The surface covered by this nanobody belongs to a ClpS core domain-containing adaptor protein from an unclassified Bacteroidota bacterium. It comprises a short stretch of strand, a loop rich in acidic and amide side chains, and adjoining helices that present hydrophobic residues and histidines.

The target sequence is: MTEHSNKPKYTESFLFKDKSAQNLILYNDDFNEFDFVVETLMKICEHNQEQAHQCALIAHLKGKSSVKTGSSLYLKPMKDALVDKGLTASIE

The starting nanobody, of 124 residues, is: QVQLVESGGGLVQAGGSLRLSCAASGFTSSIYIMAWFRRAPGKEREFVAAIELKAGPTFYTDSVKGRFTISRDHAKNTVSLQMNSLRPEDTAVYYCAAITRRRFGGGYSSFDYWGQGTRVTVSA

The two are predicted to dock like this:
Amino acid sequence: MTEHSNKPKYTESFLFKDKSAQNLILYNDDFNEFDFVVETLMKICEHNQEQAHQCALIAHLKGKSSVKTGSSLYLKPMKDALVDKGLTASIE
Amino acid sequence: QVQLVESGGGLVQAGGSLRLSCAASGFTSSIYIMAWFRRAPGKEREFVAAIELKAGPTFYTDSVKGRFTISRDHAKNTVSLQMNSLRPEDTAVYYCAAITRRRFGGGYSSFDYWGQGTRVTVSA
């Protein structure tokens, strides 16, 4: 790569794309009960009952599920709250 | 003792329909999830569809979405798989499976109970 890489606009583009297109991912685990996961998704991610059951079923069977989308600033409080409840979650 | 018994398999032409049923008996614990898996000749068993019995949400593998519908009948303790728009690639032995544990883990390995299977053959 040349030392003349003077392209500030692509740097800003990378930042905005990362922040605007992220997913809050819930991973399954062998410690929590299914009903607790459903209740927690409803409270923290504002899922209705159908949404929470659907996401929990997917996470149980496939290992993970996207439970919310948005910027990292929007998702981080939800992720932190899920982790505080003993669930395994990440922004990806 | 505990049994899952599949029925409804058979020979059908491509584009046709079949309805599989799975009857559960002998369970002393509530069944949490019921599912269908299938094993095509020379291949490993693969997931097809599942239903969480209490609340009713369903999950399908991508290749069957829009063509297959899993449903439950609480009165008969039975789960069905309606298979429409069948393709030769759907040819397999279809197995019913169940989970009674309510833990949030284990994936497809959490299915502890299995039926004997019912054969579905889809001719071109």

Numbering is sequential along each chain and follows no antibody scheme. Every structure and every effect on binding described here is computed rather than measured.

At the outset, Phe104 in the binder's CDR3 lies among the target's Leu26, Tyr27, Asn28, Val37, Ala56, Ala59 and His60, while the surrounding CDR3 backbone hydrogen-bonds to the acidic loop and neighbouring helices. CDR1 meets target Phe34, Leu57 and His60, and CDR2 runs along the helical face from His53 to Lys62. Each round mutates the current lead, meaning the best design so far.

Round 1 models histidine in place of Tyr32 in CDR1 and alanine in place of Pro57 in CDR2, and the pair appears to enhance binding. His32 still rests against target Phe34 but gives up tyrosine's packing and hydrogen bond with His60. Ala57 keeps target His53 and releases Gln54 and Leu57. Elsewhere, binder Lys54 gains a salt bridge to target Asp35, binder Ile99 and Phe104 reach target His60 and Phe34 respectively, and binder Ser110 loses its bond to His60. The smaller side chains may let the loops settle differently, though neither can be credited alone. Both are carried forward.

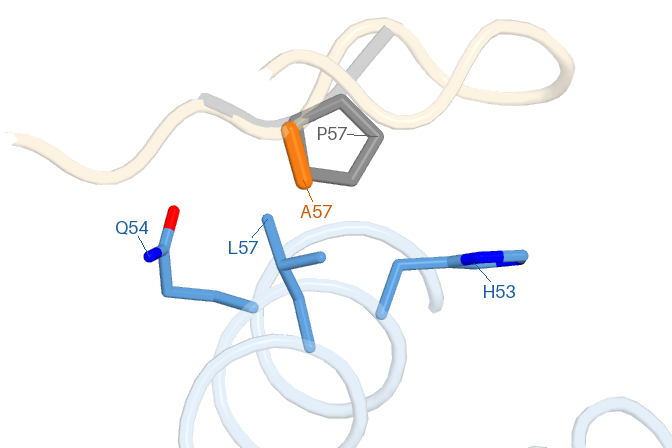
Alanine (orange) in place of Pro57 (gray), with target His53, Gln54 and Leu57 in blue. Each close-up shows one of several predicted models, with close polar atoms joined by dashes; the text counts only contacts that most of the models share.

In round 2, per the model, tyrosines in place of Glu52 and Ala57 probably lower affinity sharply. Tyr52 hydrogen-bonds to the target backbone at His53 and Leu57, and Tyr57 extends to target Gln49 and Glu50. However, binder Ile33 leaves target Leu57, and the salt bridge from binder Lys54 breaks. So much added bulk in CDR2 may displace its neighbours, and the current lead stands.

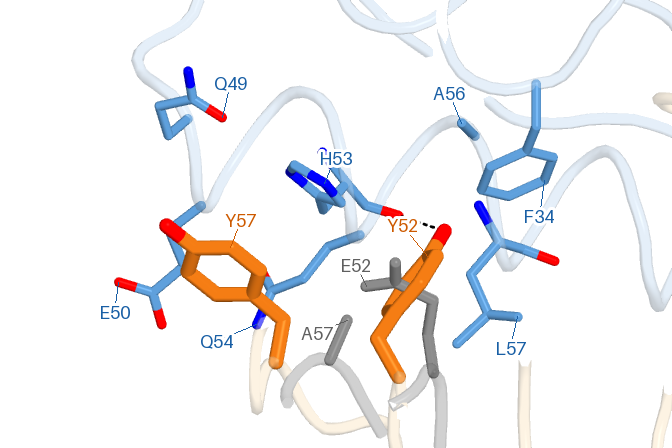
Tyrosines in place of Glu52 and Ala57, beside target Phe34, Gln49, Glu50, His53 and Leu57.

With tryptophans in place of Phe59 and Phe104, the round 3 binder is predicted roughly to match the current lead. Trp104 occupies the same pocket and adds packing against target Asp29 and Asn32, whereas Trp59 in CDR2 retains target Ile58 but loses Leu57 and Lys62. A gain may be cancelling a loss, or both mutations may be neutral. Neither is kept.

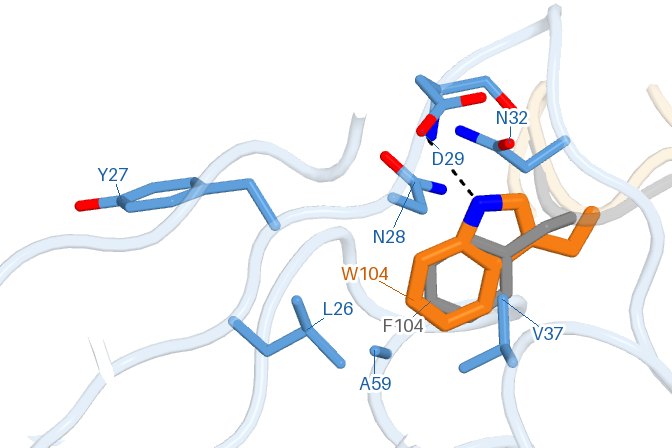
Tryptophan in place of Phe104, among target Leu26, Tyr27, Asn28, Asp29, Asn32, Val37 and Ala59.

Introducing aspartate in place of Glu52 and valine in place of Phe104, in round 4, is expected to lower binding greatly. The model finds no reliable placement for this variant, so its contacts are unknown. Valine is plausibly too short to fill the pocket that held the aromatic ring, but the aspartate may share the blame. Both are dropped.

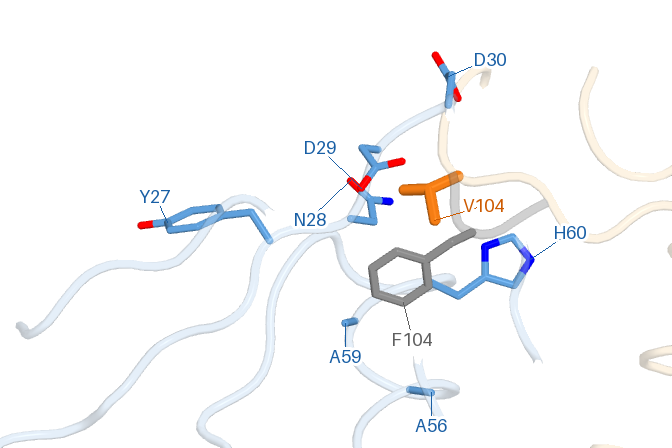
Valine in place of Phe104, overlaid on the earlier design's pose near target Tyr27, Asn28, Ala56, Ala59 and His60.

What is modeled in round 5 is leucine in place of Glu52, and it appears to leave binding about the same. Glutamate lies against target Phe34 and Leu57 and hydrogen-bonds to His53, whereas leucine simply packs against these residues. The salt bridge from binder Lys54 also disappears. Nonpolar contact seems able to stand in for the polar interactions here, but Glu52 stays.

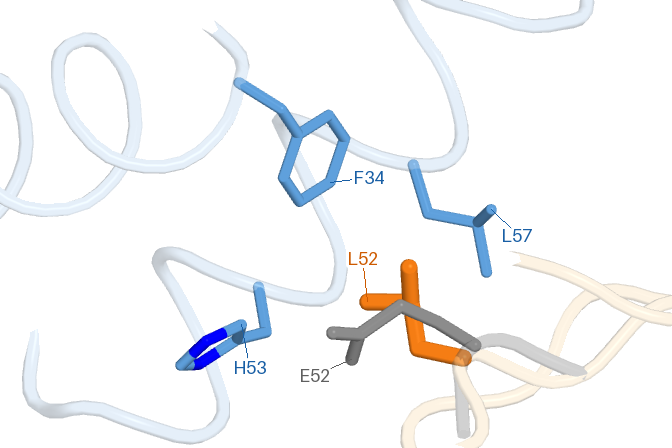
Leucine in place of Glu52, with target Phe34, His53 and Leu57.

According to the model, glycine in place of His32 and methionine in place of Phe104 probably cause a large fall in affinity in round 6. Gly32 has no side chain to lay against target Phe34. Met104 keeps the helical wall of the pocket but no longer reaches target Leu26, Tyr27 or Asn28, suggesting that a flexible chain fills it less well than a ring. Binder Glu52 and Arg102 also lose their polar links to target His53 and Asp35. The two mutations' effects cannot be separated, and both are discarded.

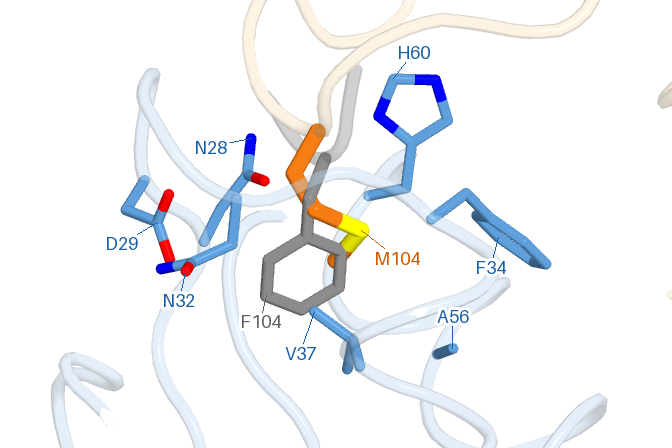
Methionine in place of Phe104, near target Asn28, Asn32, Phe34, Val37, Ala56 and His60.

With methionine in place of Ile33 in CDR1, the round 7 binder is predicted to underperform the current lead. Isoleucine touches only target Leu57, while methionine also reaches His60 and Leu61, and further contacts form nearby. Binder Glu52 loses its hydrogen bond to target His53, but that bond seemed replaceable in round 5, so the contacts do not readily explain the decline. Ile33 is retained.

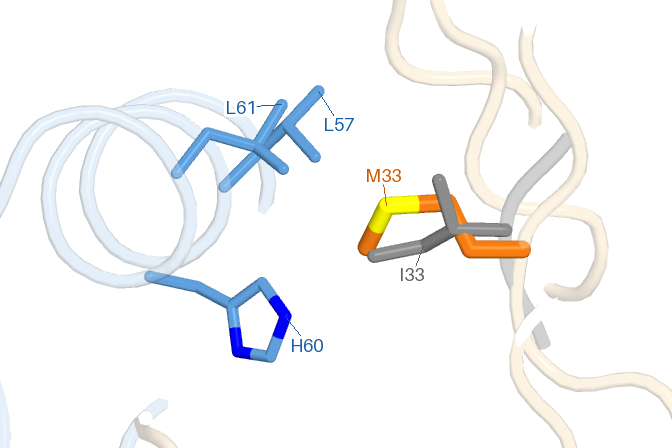
Methionine in place of Ile33, with target Leu57, His60 and Leu61.

Round 8 introduces histidine in place of Gly106 and tryptophan in place of Ser110, which is expected to lower binding substantially. His106 settles against target Asn28, but Trp110 merely grazes Asp30. Binder Ile99 parts from target His60, and binder Phe104 exchanges its backbone bond with target Asp29 for one to His60. The larger residues may distort CDR3 while offering little contact in return, and neither is adopted.

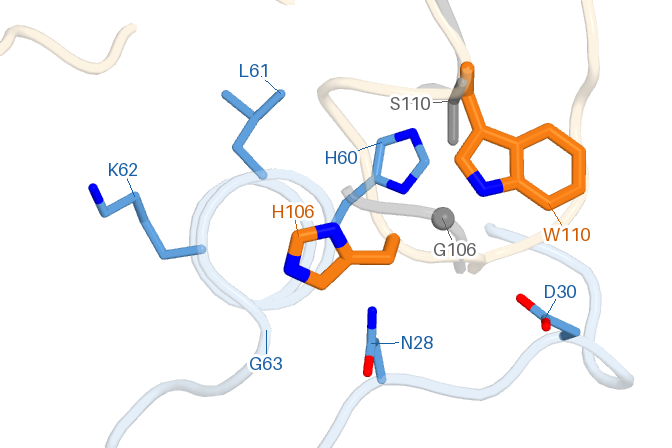
Histidine in place of Gly106 and tryptophan in place of Ser110, near target Asn28, Asp30, His60 and Leu61.

Round 9 models aspartate in place of Glu52 on its own, and it appears to impair binding. Shorter by a methylene group, aspartate only brushes target Phe34 and His53, losing the hydrogen bond and the contact with Leu57. A new backbone bond from binder Gly106 to target Asp30 does not compensate. Since leucine is tolerated, reach seems to matter more than charge, and glutamate remains.

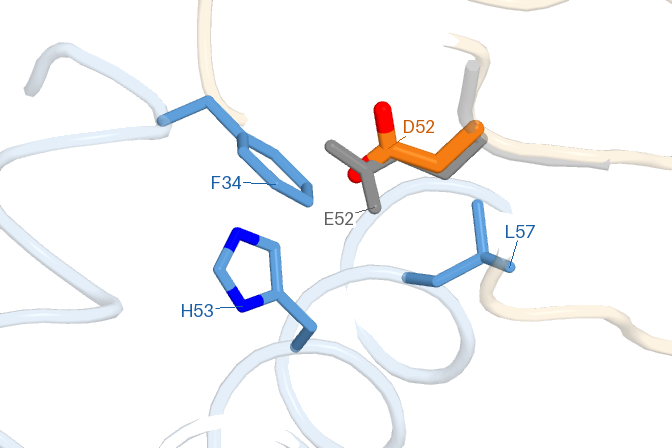
Aspartate in place of Glu52, with target Phe34, His53 and Leu57.

Per the model, arginine in place of Gly105 in CDR3 probably lowers affinity severely in round 10. Arginine preserves glycine's backbone bond to target Asp29 and forms a salt bridge with Asp30, but loses the bond to His60. Next door, binder Phe104 loses target Tyr27 and its own backbone bond to Asp29. The charge pairing apparently comes at the expense of the ring's seating, and the mutation is set aside.

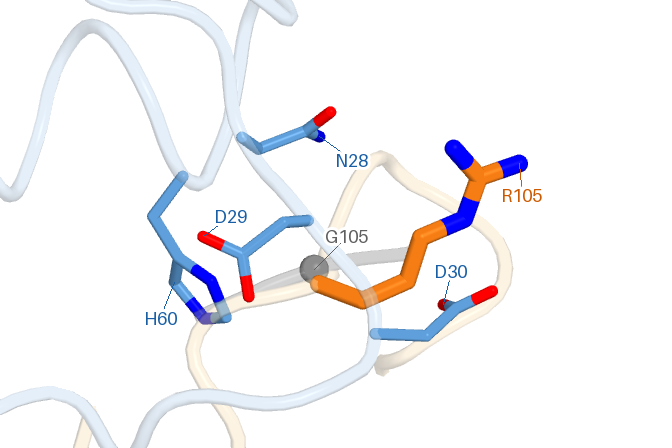
Arginine in place of Gly105, with target Asn28, Asp29, Asp30 and His60.

With glycine in place of Arg103 in CDR3, the round 11 binder is predicted to outbind the current lead. The arginine only skims the target, forming no salt bridge with nearby Asp30 or Glu33, and glycine's contacts are similarly faint. Binder Phe104 even loses its contact with target Phe34, so the contacts do not account for the gain. Glycine may ease the loop's backbone into its bound shape. This variant becomes the current lead.

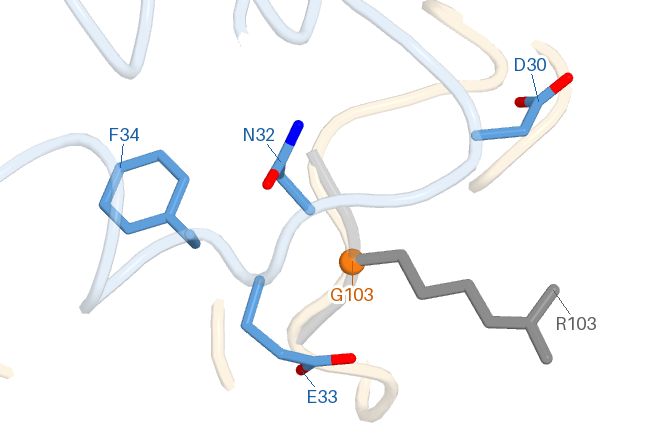
Glycine in place of Arg103, with target Asp30, Asn32, Glu33 and Phe34.

Introducing leucine in place of Glu52 on this new background, in round 12, is expected to leave binding essentially intact. Leucine keeps the packing with target Phe34 and His53, trading the hydrogen bond for contact with Leu57, and binder framework residue Phe47 meets target Leu61. The exchange again looks even, and the current lead is unchanged.

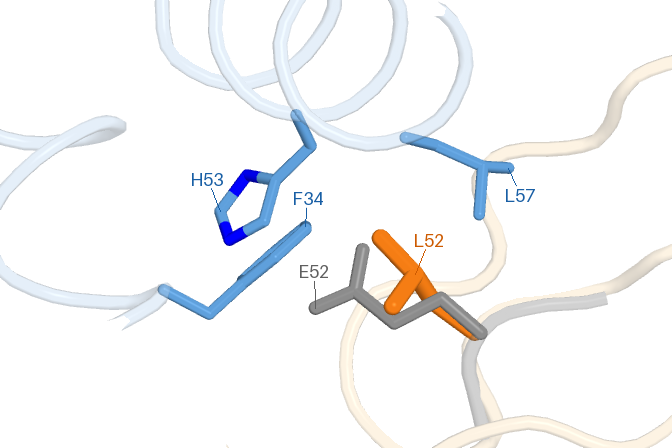
Leucine in place of Glu52, beside target Phe34, His53 and Leu57.

Modeled in round 13 are serine in place of Gly103 and glutamine in place of Gly105, which together appear to impair binding greatly. Ser103 stays at the margin of the interface. Gln105 keeps the backbone bond to target Asp29 and adds contacts with Asp30 and His60, yet binder Phe104 again loses target Tyr27. The resemblance to round 10 casts suspicion on position 105 without clearing the serine. Both glycines stay.

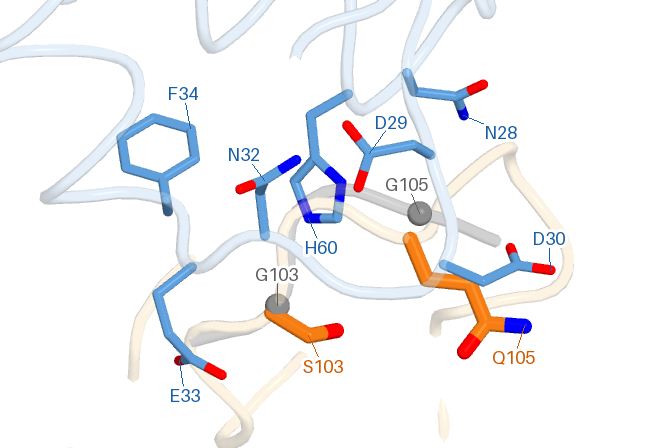
Serine in place of Gly103 and glutamine in place of Gly105, near target Asp29, Asp30, Asn32, Glu33, Phe34 and His60.

In round 14, the model suggests that leucine in place of Tyr108 probably does little to affinity. Either side chain at this CDR3 position lies against target Leu61, although in the variant binder Phe59 slips off target Ile58. Hydrophobic contact seems sufficient here without a ring or hydroxyl. With nothing gained, tyrosine is kept.

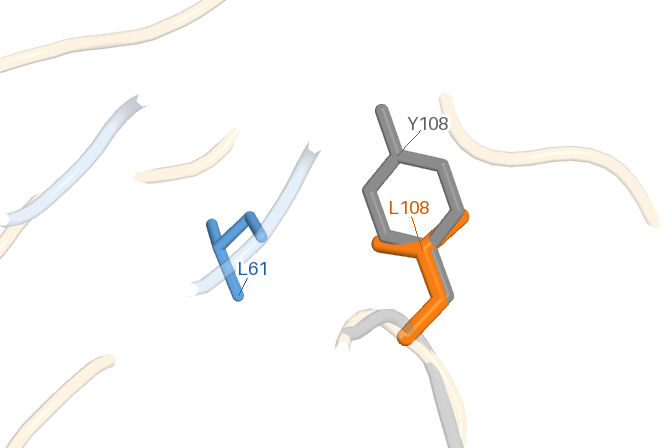
Leucine in place of Tyr108, with target Leu61.

With tyrosines in place of Ile33 and Gly105, the round 15 binder is predicted to fall far behind the current lead. No dependable structure of the complex emerges, so the fate of the earlier contacts with target Leu57 and Asp29 is unknown. Crowding is plausible, given how each position has responded to mutation alone, and the pair is rejected.

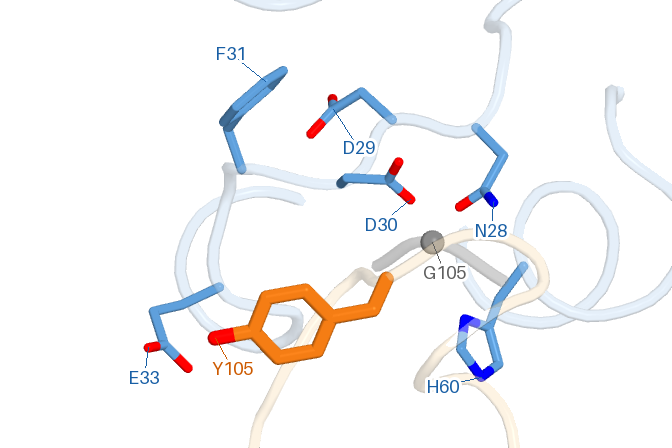
Tyrosine in place of Gly105, near target Asn28, Asp29, Asp30, Phe31, Glu33 and His60.

Introducing tyrosine in place of Arg102 and arginine in place of Phe104, in round 16, is expected to lower binding drastically. Here too the binder's placement is uncertain. On chemical grounds, tyrosine cannot reproduce the salt bridge to target Asp35, and arginine would bring a charge into a largely nonpolar pocket. Either could be responsible, and neither is carried forward.

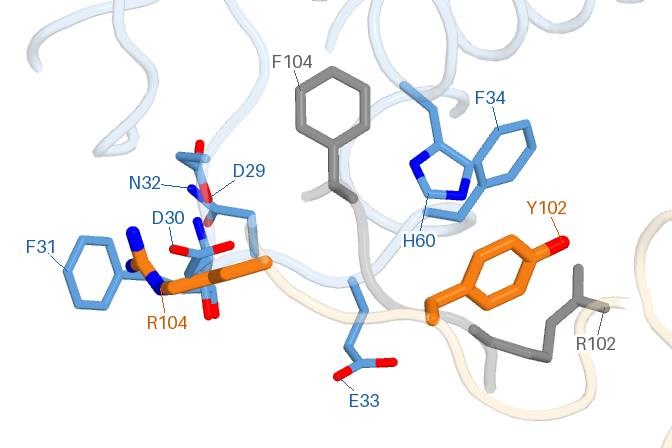
Tyrosine in place of Arg102 and arginine in place of Phe104, overlaid on the earlier design's pose near target Asp29 to Phe34 and His60.

Round 17 models asparagine in place of Gly105, and it appears to impair binding severely. Asparagine packs against and hydrogen-bonds to target Asp30, and its backbone bonds to His60, but glycine's backbone pairing with target Asp29 is gone. That even a modest side chain is so costly suggests the loop needs glycine's small size or backbone freedom. The current lead holds.

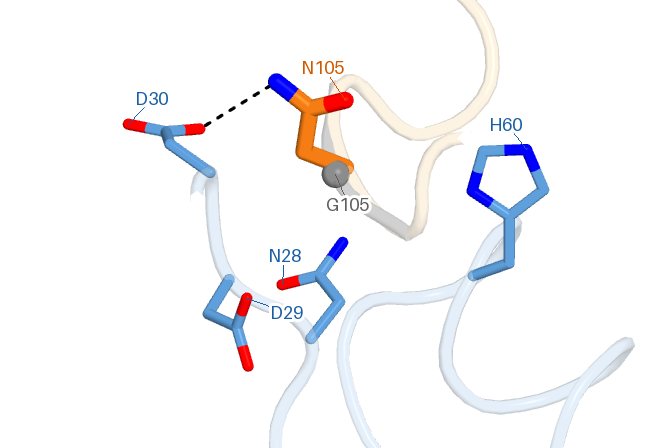
Asparagine in place of Gly105, with target Asn28, Asp29, Asp30 and His60.

The best design overall is that of round 11, with histidine in place of Tyr32, alanine in place of Pro57 and glycine in place of Arg103. It is predicted to bind far better than the starting nanobody, and its interface is modeled with confidence.

Its sequence is: QVQLVESGGGLVQAGGSLRLSCAASGFTSSIHIMAWFRRAPGKEREFVAAIELKAGATFYTDSVKGRFTISRDHAKNTVSLQMNSLRPEDTAVYYCAAITRRGFGGGYSSFDYWGQGTRVTVSA

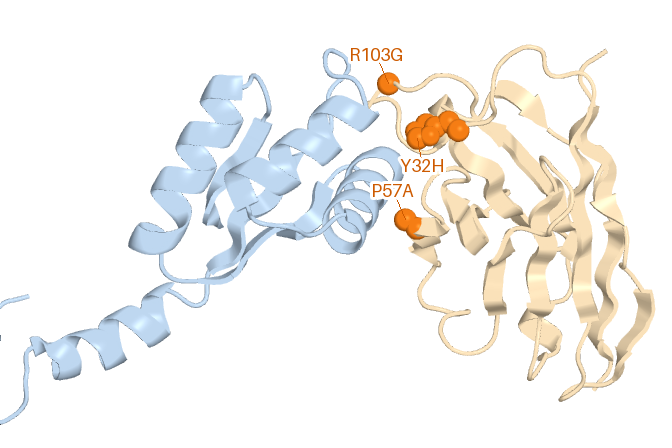
The whole final complex, with the target in pale blue, the binder in pale orange and the side chains that differ from the start as orange spheres.

Against this target, the predictions favor a binder anchored by a large aromatic residue at position 104, filling the pocket between strand and helices. Phenylalanine serves and tryptophan may be tolerated, whereas valine, methionine and arginine all fare badly, though each is tested only alongside another mutation. Around this anchor, the CDR3 backbone hydrogen-bonds to target Asp29, Asn32, Phe34 and His60, and binder Arg102 pairs with target Asp35. Glycine is preferred to arginine at binder position 103 and to every replacement tried at 105.

Along the helices, the predictions favor moderate size. Binder position 52 needs the reach of glutamate or leucine to meet target Phe34 and His53, and binder His32 and Ala57 are favored as a pair. The binder's hydrophobic Ile33, Phe59, Tyr108 and Phe111 cover target Leu57, Ile58 and Leu61, with leucine acceptable at 108. The changes to avoid in the binder are a side chain at 105, aspartate at 52, methionine at 33, and paired bulky residues at 52 and 57 or at 106 and 110. New contacts, even a salt bridge to the acidic loop, are not expected to pay when they disturb the seating of CDR3.